# Designing a strand-pairing binder against an IS200/IS605 family transposase

This site asks a binder to do two jobs at once. The target offers an exposed strand whose backbone wants a partner, and around it lies a mostly greasy, aromatic surface broken up by charged and polar groups. A binder must pair with the strand, cover the grease, and avoid burying charge without compensation.

The target is an IS200/IS605 family transposase from Bacteroidota, possibly a single domain of it. Enzymes of this family move DNA elements as single strands. Every structure and outcome below is a computed prediction; nothing here has been measured in the laboratory.

Target sequence: MANPYKKVYLHIVFAVKHRQALLGKDWRDKVFAYIAGILNKRGHYSLAVNGYNDHVHIFFDYSCKELISDLVREIKKASNQYIVENIFTKNKFEWHNGYAVFSVGYRDKEIF

Starting binder, 72 residues: DGNEVELRFPVDLKNGKELEFLFVFEKDELDSDVINLMRKLIEEAAEEEKVSKKKLEKLLEKFYKKVKKVLQ

A model of the two together, with the target as the first chain:
Amino acid sequence: MANPYKKVYLHIVFAVKHRQALLGKDWRDKVFAYIAGILNKRGHYSLAVNGYNDHVHIFFDYSCKELISDLVREIKKASNQYIVENIFTKNKFEWHNGYAVFSVGYRDKEIF
Amino acid sequence: DGNEVELRFPVDLKNGKELEFLFVFEKDELDSDVINLMRKLIEEAAEEEKVSKKKLEKLLEKFYKKVKKVLQ
Repeated sequence: MANPYKKVYLHIVFAVKHRQALLGKDWRDKVFAYIAGILNKRGHYSLAVNGYNDHVHIFFDYSCKELISDLVREIKKASNQYIVENIFTKNKFEWHNGYAVFSVGYRDKEIF
Repeated sequence: DGNEVELRFPVDLKNGKELEFLFVFEKDELDSDVINLMRKLIEEAAEEEKVSKKKLEKLLEKFYKKVKKVLQ
């Protein structure tokens, strides 16, 4: 059984793949909002999603009901499809395969 | 993906708090832009948590040492 008193706040960051389309100023906020929706639909609670032209930064209350690696994979897949389907850019758009996760809290080996 | 690398950095903070980083990336996609982004994330998180400059320097040294091993 999961620890019911544990709040797990995570930051996830990942970047646009080098030498590919960047996040345009006129549409990146739509992508950030879409990512917030993905988090909420999957049972997490989005606190902030922002970034710049080359990365996204996700701050959220993590539900601890799925692996972080699976969540990141789904976010990248769904947001990439969203960008392509809305034709936000004419260039090929890809996220880097890598990501960063960090947290601040009292010692807990189970966060990652 | 068998080319995936994980870099993990726990940092003890005051009063029993802990800042923990996990970087996951493909070995062949680690370039200067990605490395600079990771460094900026470490610096921003450390500043927000008021990590001492000396502790931040040690954390960055450990980060670059691990990055150097990946690039070899």

The binder's second strand runs along target residues Tyr99 to Gly105, while its first helix lies over Val13, Phe102 and Val104. Each step below tests swaps on the current lead, which at first is the starting binder.

## Step 1: E20H + F23Y + D31Y

Binder Glu20, on strand 2, pairs through its backbone with target Ser103 and rests against Phe112. Phe23 covers Ala100, and loop residue Asp31 has no lasting contact. Versus the current lead, the triple swap is predicted to bind far worse, so the lead stands. The model gives no trustworthy placement, hence no new contacts to read. Tyr23 may suffer from bringing a polar hydroxyl to a greasy spot, but the three swaps cannot be separated.

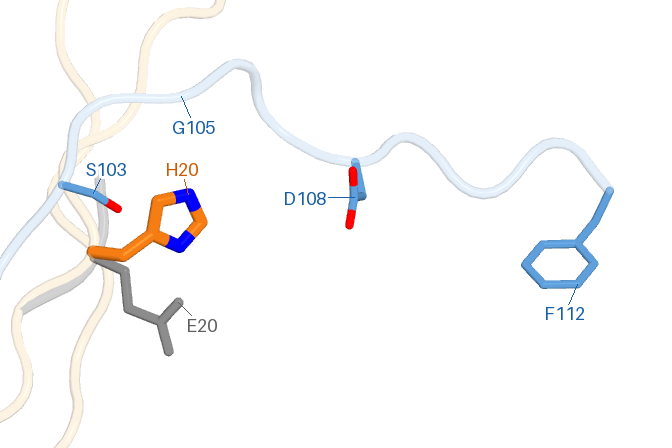
Close-up of E20H, with the old side chain gray, the new one orange, and target residues Ser103, Gly105, Asp108 and Phe112 blue. Dashes in these pictures mark polar contacts in a single prediction; some don't hold up in repeat predictions, and the text doesn't count them.

## Step 2: K17F + E18D + V24F

All three sit on binder strand 2. Lys17 lies against target Tyr106. Glu18 pairs by backbone with Gly105 and forms a salt bridge with Arg107. Val24 pairs with Tyr99 and also covers it. With these swaps, the modelled complex seems much more loosely bound, and the lead is unchanged. No reliable pose emerges. Phe24 is far bulkier than valine, which may be hard to fit beside Tyr99, though its partners could share the blame.

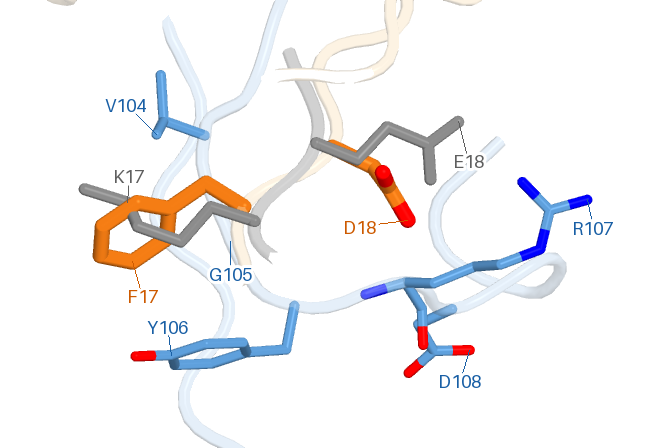
K17F and E18D laid onto the earlier pose, near target Val104, Gly105, Tyr106, Arg107 and Asp108.

## Step 3: V24L + E49I

Val24 is tested again, now with helix 1 residue Glu49, which leans on target Val104. As a result of the pair, predicted affinity drops sharply; neither swap is kept. The interface is again too uncertain to describe. Leu24 is only modestly larger than valine, and Ile49 should suit a greasy neighbor, so the known contacts do not explain the size of the loss.

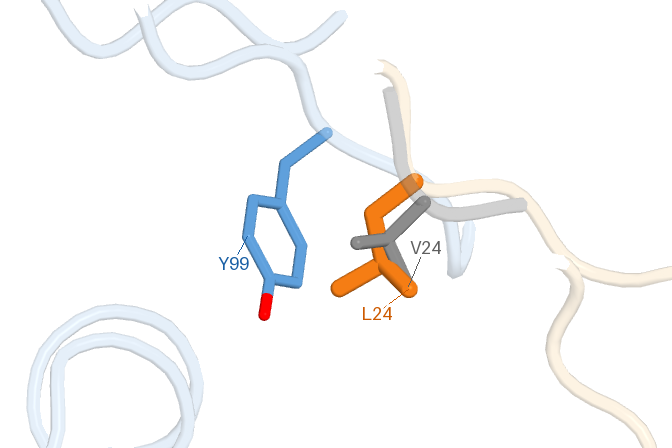
V24L laid onto the earlier pose, beside target Tyr99.

## Step 4: G2N + E18S

Gly2, in a loop, has no steady target contact. Glu18 has its backbone pairing with Gly105 and its salt bridge with Arg107. There is reason to expect that this pair makes binding neither stronger nor weaker, and the lead stays as it is. Ser18 keeps the backbone pairing but gives up the Arg107 contacts. The pairing may therefore matter more here than the side chain's charge.

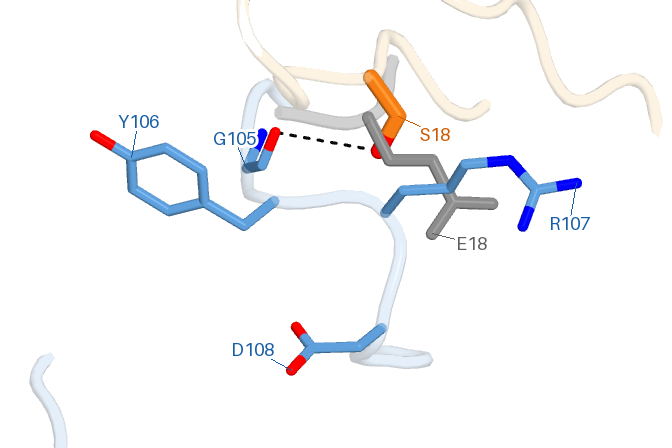
E18S near target Gly105, Tyr106, Arg107 and Asp108.

## Step 5: L13E + F25H

Leu13, on binder strand 1, grazes target Val104, and Phe25, on strand 2, grazes Gly98. Versus the current lead, the double swap is predicted to bind worse, and it is dropped. Glu13 loses its light contact, while His25 keeps its own. A charged side chain is probably a poor match for valine, though His25 may also contribute.

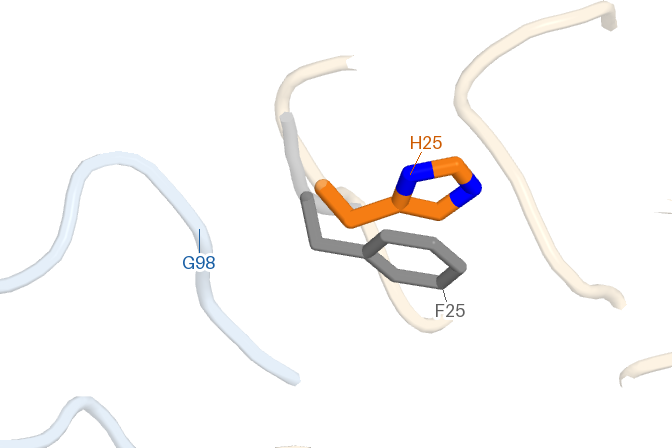
F25H beside target Gly98.

## Step 6: L13M + L22Y + A45T

Leu13 returns, joined by Leu22, which pairs by backbone with target Val101 and covers Phe112, and by Ala45, a helix 1 residue against Phe102. With the three swaps, the predicted complex seems far more loosely bound, so the lead holds. No dependable interface is modelled. Tyr22 and Thr45 both add bulk and a hydroxyl at greasy contacts, a plausible but unseparated cause.

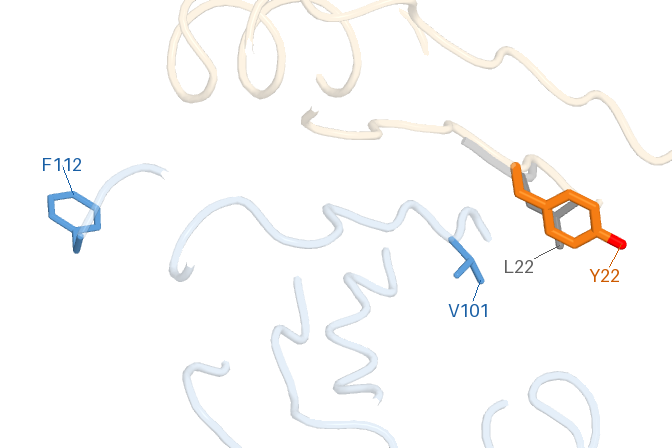
L22Y near target Val101 and Phe112.

## Step 7: K17R + L37F

Lys17 lies against target Tyr106, and Leu37, on helix 1, against His55. As a result of the pair, predicted affinity increases, and both swaps enter the current lead. Arg17 keeps the Tyr106 contact with its positive charge intact, while Phe37 still touches His55 and now reaches Val13. The larger aromatic side chain probably covers more greasy surface, but the share owed to each swap is unknown.

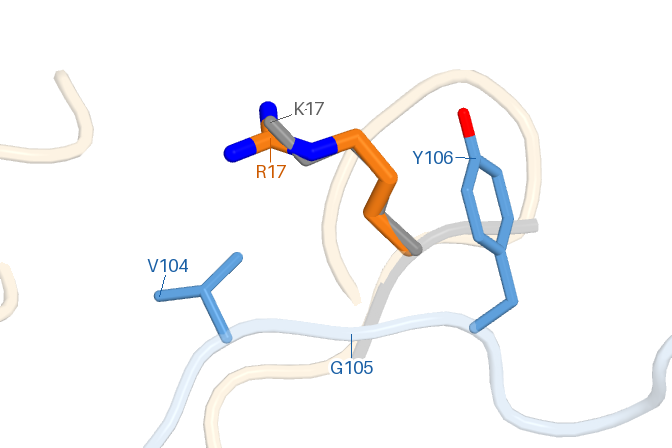
K17R near target Val104, Gly105 and Tyr106.

## Step 8: E20S + K69E

In the new lead, Glu20 keeps its backbone pairing with target Ser103 but no longer rests on Phe112. Lys69, on helix 2, has no steady contact. There is reason to expect that these swaps leave binding about as strong as before; they are not carried forward. Ser20 keeps the pairing and touches Phe112, while a salt bridge elsewhere, from binder Asp33 to target Arg19, disappears. The gain and loss may offset each other.

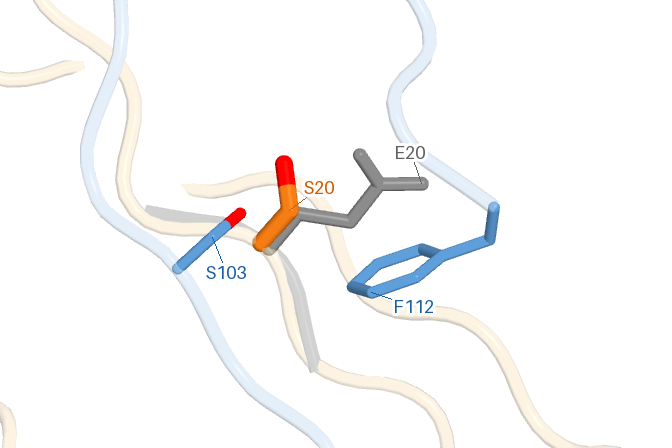
E20S near target Ser103 and Phe112.

## Step 9: L19N + V24S

Leu19, on strand 2, lightly touches target Phe102, Ser103 and Val104. Val24 still pairs with Tyr99 and covers it. Versus the current lead, the pair is predicted to bind far worse, and the lead remains. The model offers no settled pose. Both swaps replace greasy side chains with polar ones beside aromatic residues, which likely weakens the packing.

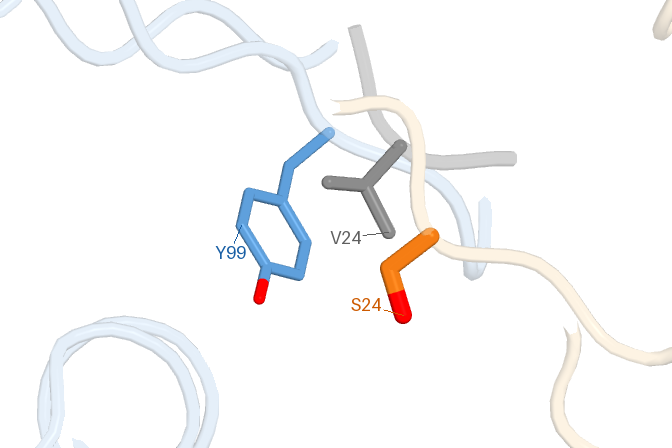
V24S beside target Tyr99.

## Step 10: L13I + R17K + E29F

Leu13 grazes target Val104, and Arg17 lies against Tyr106; R17K restores the starting residue. Loop residue Glu29 contacts His96 and Asn97 and hydrogen-bonds to Asn97. With these swaps, the modelled complex seems much more loosely bound, and none is kept. No new contacts can be trusted. Phe29 cannot replace the hydrogen bond that Glu29 makes, one likely cost among three changes.

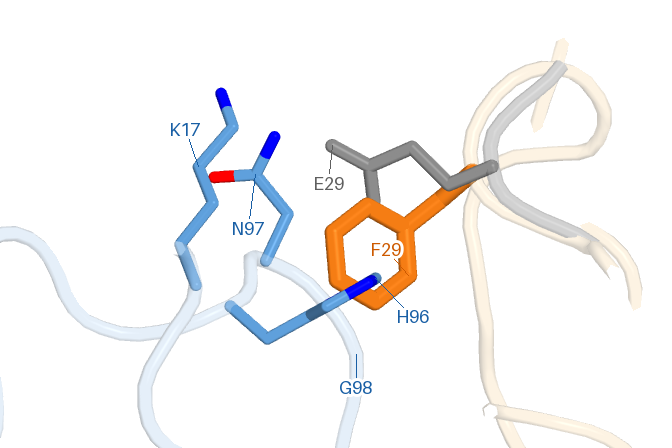
E29F laid onto the earlier pose, near the target's Lys17, His96, Asn97 and Gly98.

## Step 11: G2N + E20S

Both swaps have appeared before, with other partners. Gly2 still lacks a steady contact, and Glu20 still pairs with target Ser103. As a result of the pair, predicted affinity roughly holds, and the lead does not change. Ser20 keeps the backbone pairing and again touches Phe112. A small neutral side chain seems tolerable here, perhaps because the pairing does not depend on the side chain.

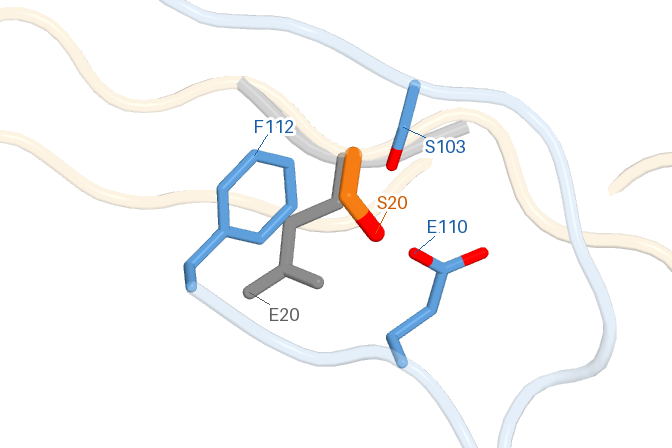
E20S near target Ser103, Glu110 and Phe112.

## Step 12: L13F + L41F

Leu13 grazes target Val104, and Leu41, on helix 1, covers Val13. There is reason to expect that this pair makes binding much weaker, and it is set aside. Yet Phe41 touches Val13, Ala100, Val101 and Phe102, and Leu19 gains contact with Phe102 and Val104. Phe13 loses its light touch, and the Asp33 to Arg19 salt bridge goes. Contacts alone do not explain so large a loss: that salt bridge also vanished in step 8, at little predicted cost.

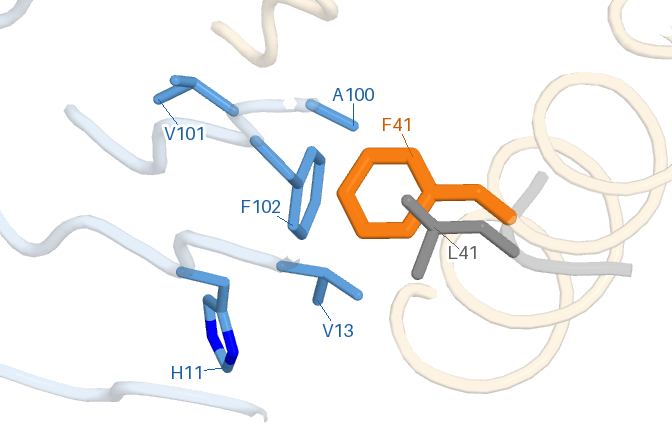
L41F near target His11, Val13, Ala100, Val101 and Phe102.

## Step 13: F21L + L22E

Phe21 covers target Phe102, and its neighbor Leu22 pairs by backbone with Val101. Versus the current lead, the double swap is predicted to bind worse, so it is not adopted. Leu21 still covers Phe102, Glu22 keeps the pairing, and Phe37 gains Ala15. With these contacts preserved, the loss may come from placing a charge in greasy surroundings or from losing an aromatic ring.

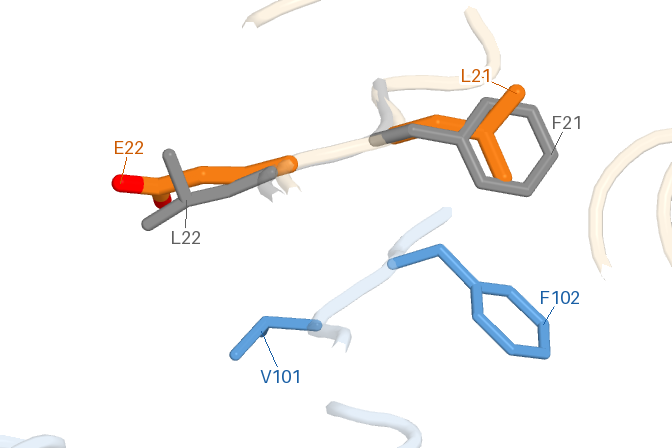
F21L and L22E near target Val101 and Phe102.

## Step 14: F21W + F37Q

Phe21 covers target Phe102, and Phe37 covers Val13 and His55. With these swaps, the predicted complex seems far more loosely bound, and the lead stands. Trp21 keeps Phe102 and adds a side-chain hydrogen bond to the backbone of Ser103, but Gln37 moves to Arg19. Elsewhere, Asp12 and Gly16 lose their bonds to Arg107, and Arg17 leaves Tyr106. Polar Gln37 is probably a poor substitute on the greasy patch, though Trp21 may also disturb the fit.

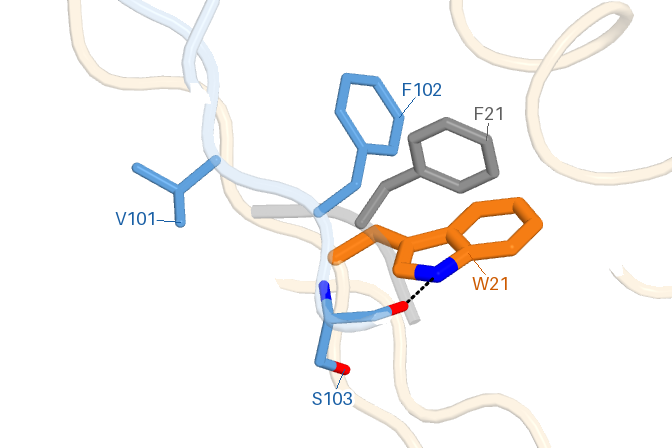
F21W near target Val101, Phe102 and Ser103.

## Step 15: E20N + E26M

Glu20 pairs by backbone with target Ser103, and Glu26, near the end of strand 2, rests on Asn97. As a result of the pair, predicted affinity increases, and both swaps join the current lead. Asn20 keeps the pairing and touches Phe112; Met26 still rests on Asn97. Each swap removes a negative charge, which may make the surface easier to bury, but their effects are not separated.

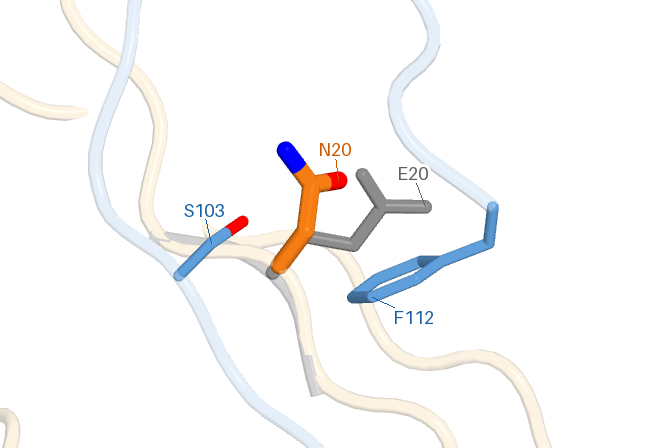
E20N near target Ser103 and Phe112.

## Step 16: E18S + L41V + K66R

Glu18 pairs by backbone with target Gly105 and lies against Arg107. Leu41 covers Val13, and Lys66, on helix 2, has no steady contact. There is reason to expect that the three swaps together make binding stronger, and all are carried forward. Ser18 keeps the pairing, Val41 touches Val13, Ala100 and Phe102, and Phe37 gains Phe14. The smaller valine may let the helix sit better on this greasy patch, though no swap can claim the gain alone.

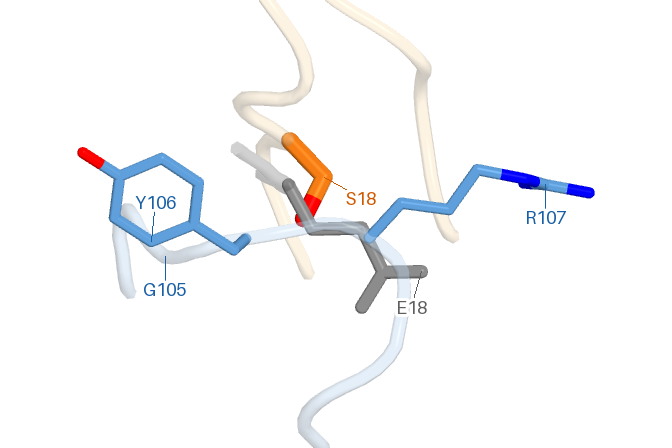
E18S near target Gly105, Tyr106 and Arg107.

## The overall best design

The lead after step 16 is the overall best, predicted to bind far better than the starting binder. It carries K17R + E18S + E20N + E26M + L37F + L41V + K66R.

Final binder: DGNEVELRFPVDLKNGRSLNFLFVFMKDELDSDVINFMRKVIEEAAEEEKVSKKKLEKLLEKFYKRVKKVLQ

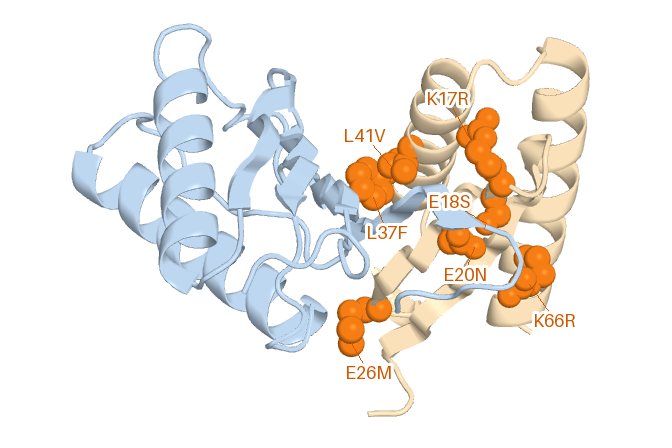
The whole final complex, with the target pale blue, the binder pale orange, and the side chains that differ from the start shown as orange spheres.

## What this target wants from a binder

The predictions favor a strand that pairs with the target backbone at Tyr99, Val101, Ser103 and Gly105, through binder positions 24, 22, 20 and 18. Side chains along it have different needs. Position 24 favors valine: phenylalanine, leucine and serine all appear in much weaker combinations. Position 22 favors leucine over tyrosine or glutamate. Positions 20 and 18 accept small, neutral, polar residues, with Asn20 and Ser18 in the best design. Phe21 and Phe23 suit the greasy surface at Phe102 and Ala100, and no replacement tried there accompanies a gain.

On the helix, the predictions favor an aromatic at position 37 and a compact, greasy residue at 41, over Val13, Ala100 and Phe102. At the edges, Arg17 against Tyr106, Asp12 paired with Arg107, and Glu29 bonded to Asn97 look worth keeping.

What to avoid is polar or charged side chains over the greasy patch, and added bulk where the fit is already close. More contacts do not guarantee a better prediction, as L13F + L41F shows. Leu13 is also best left alone, since all four replacements sit in weaker combinations. Most swaps were tested together, so these preferences are leads to test singly, not settled rules.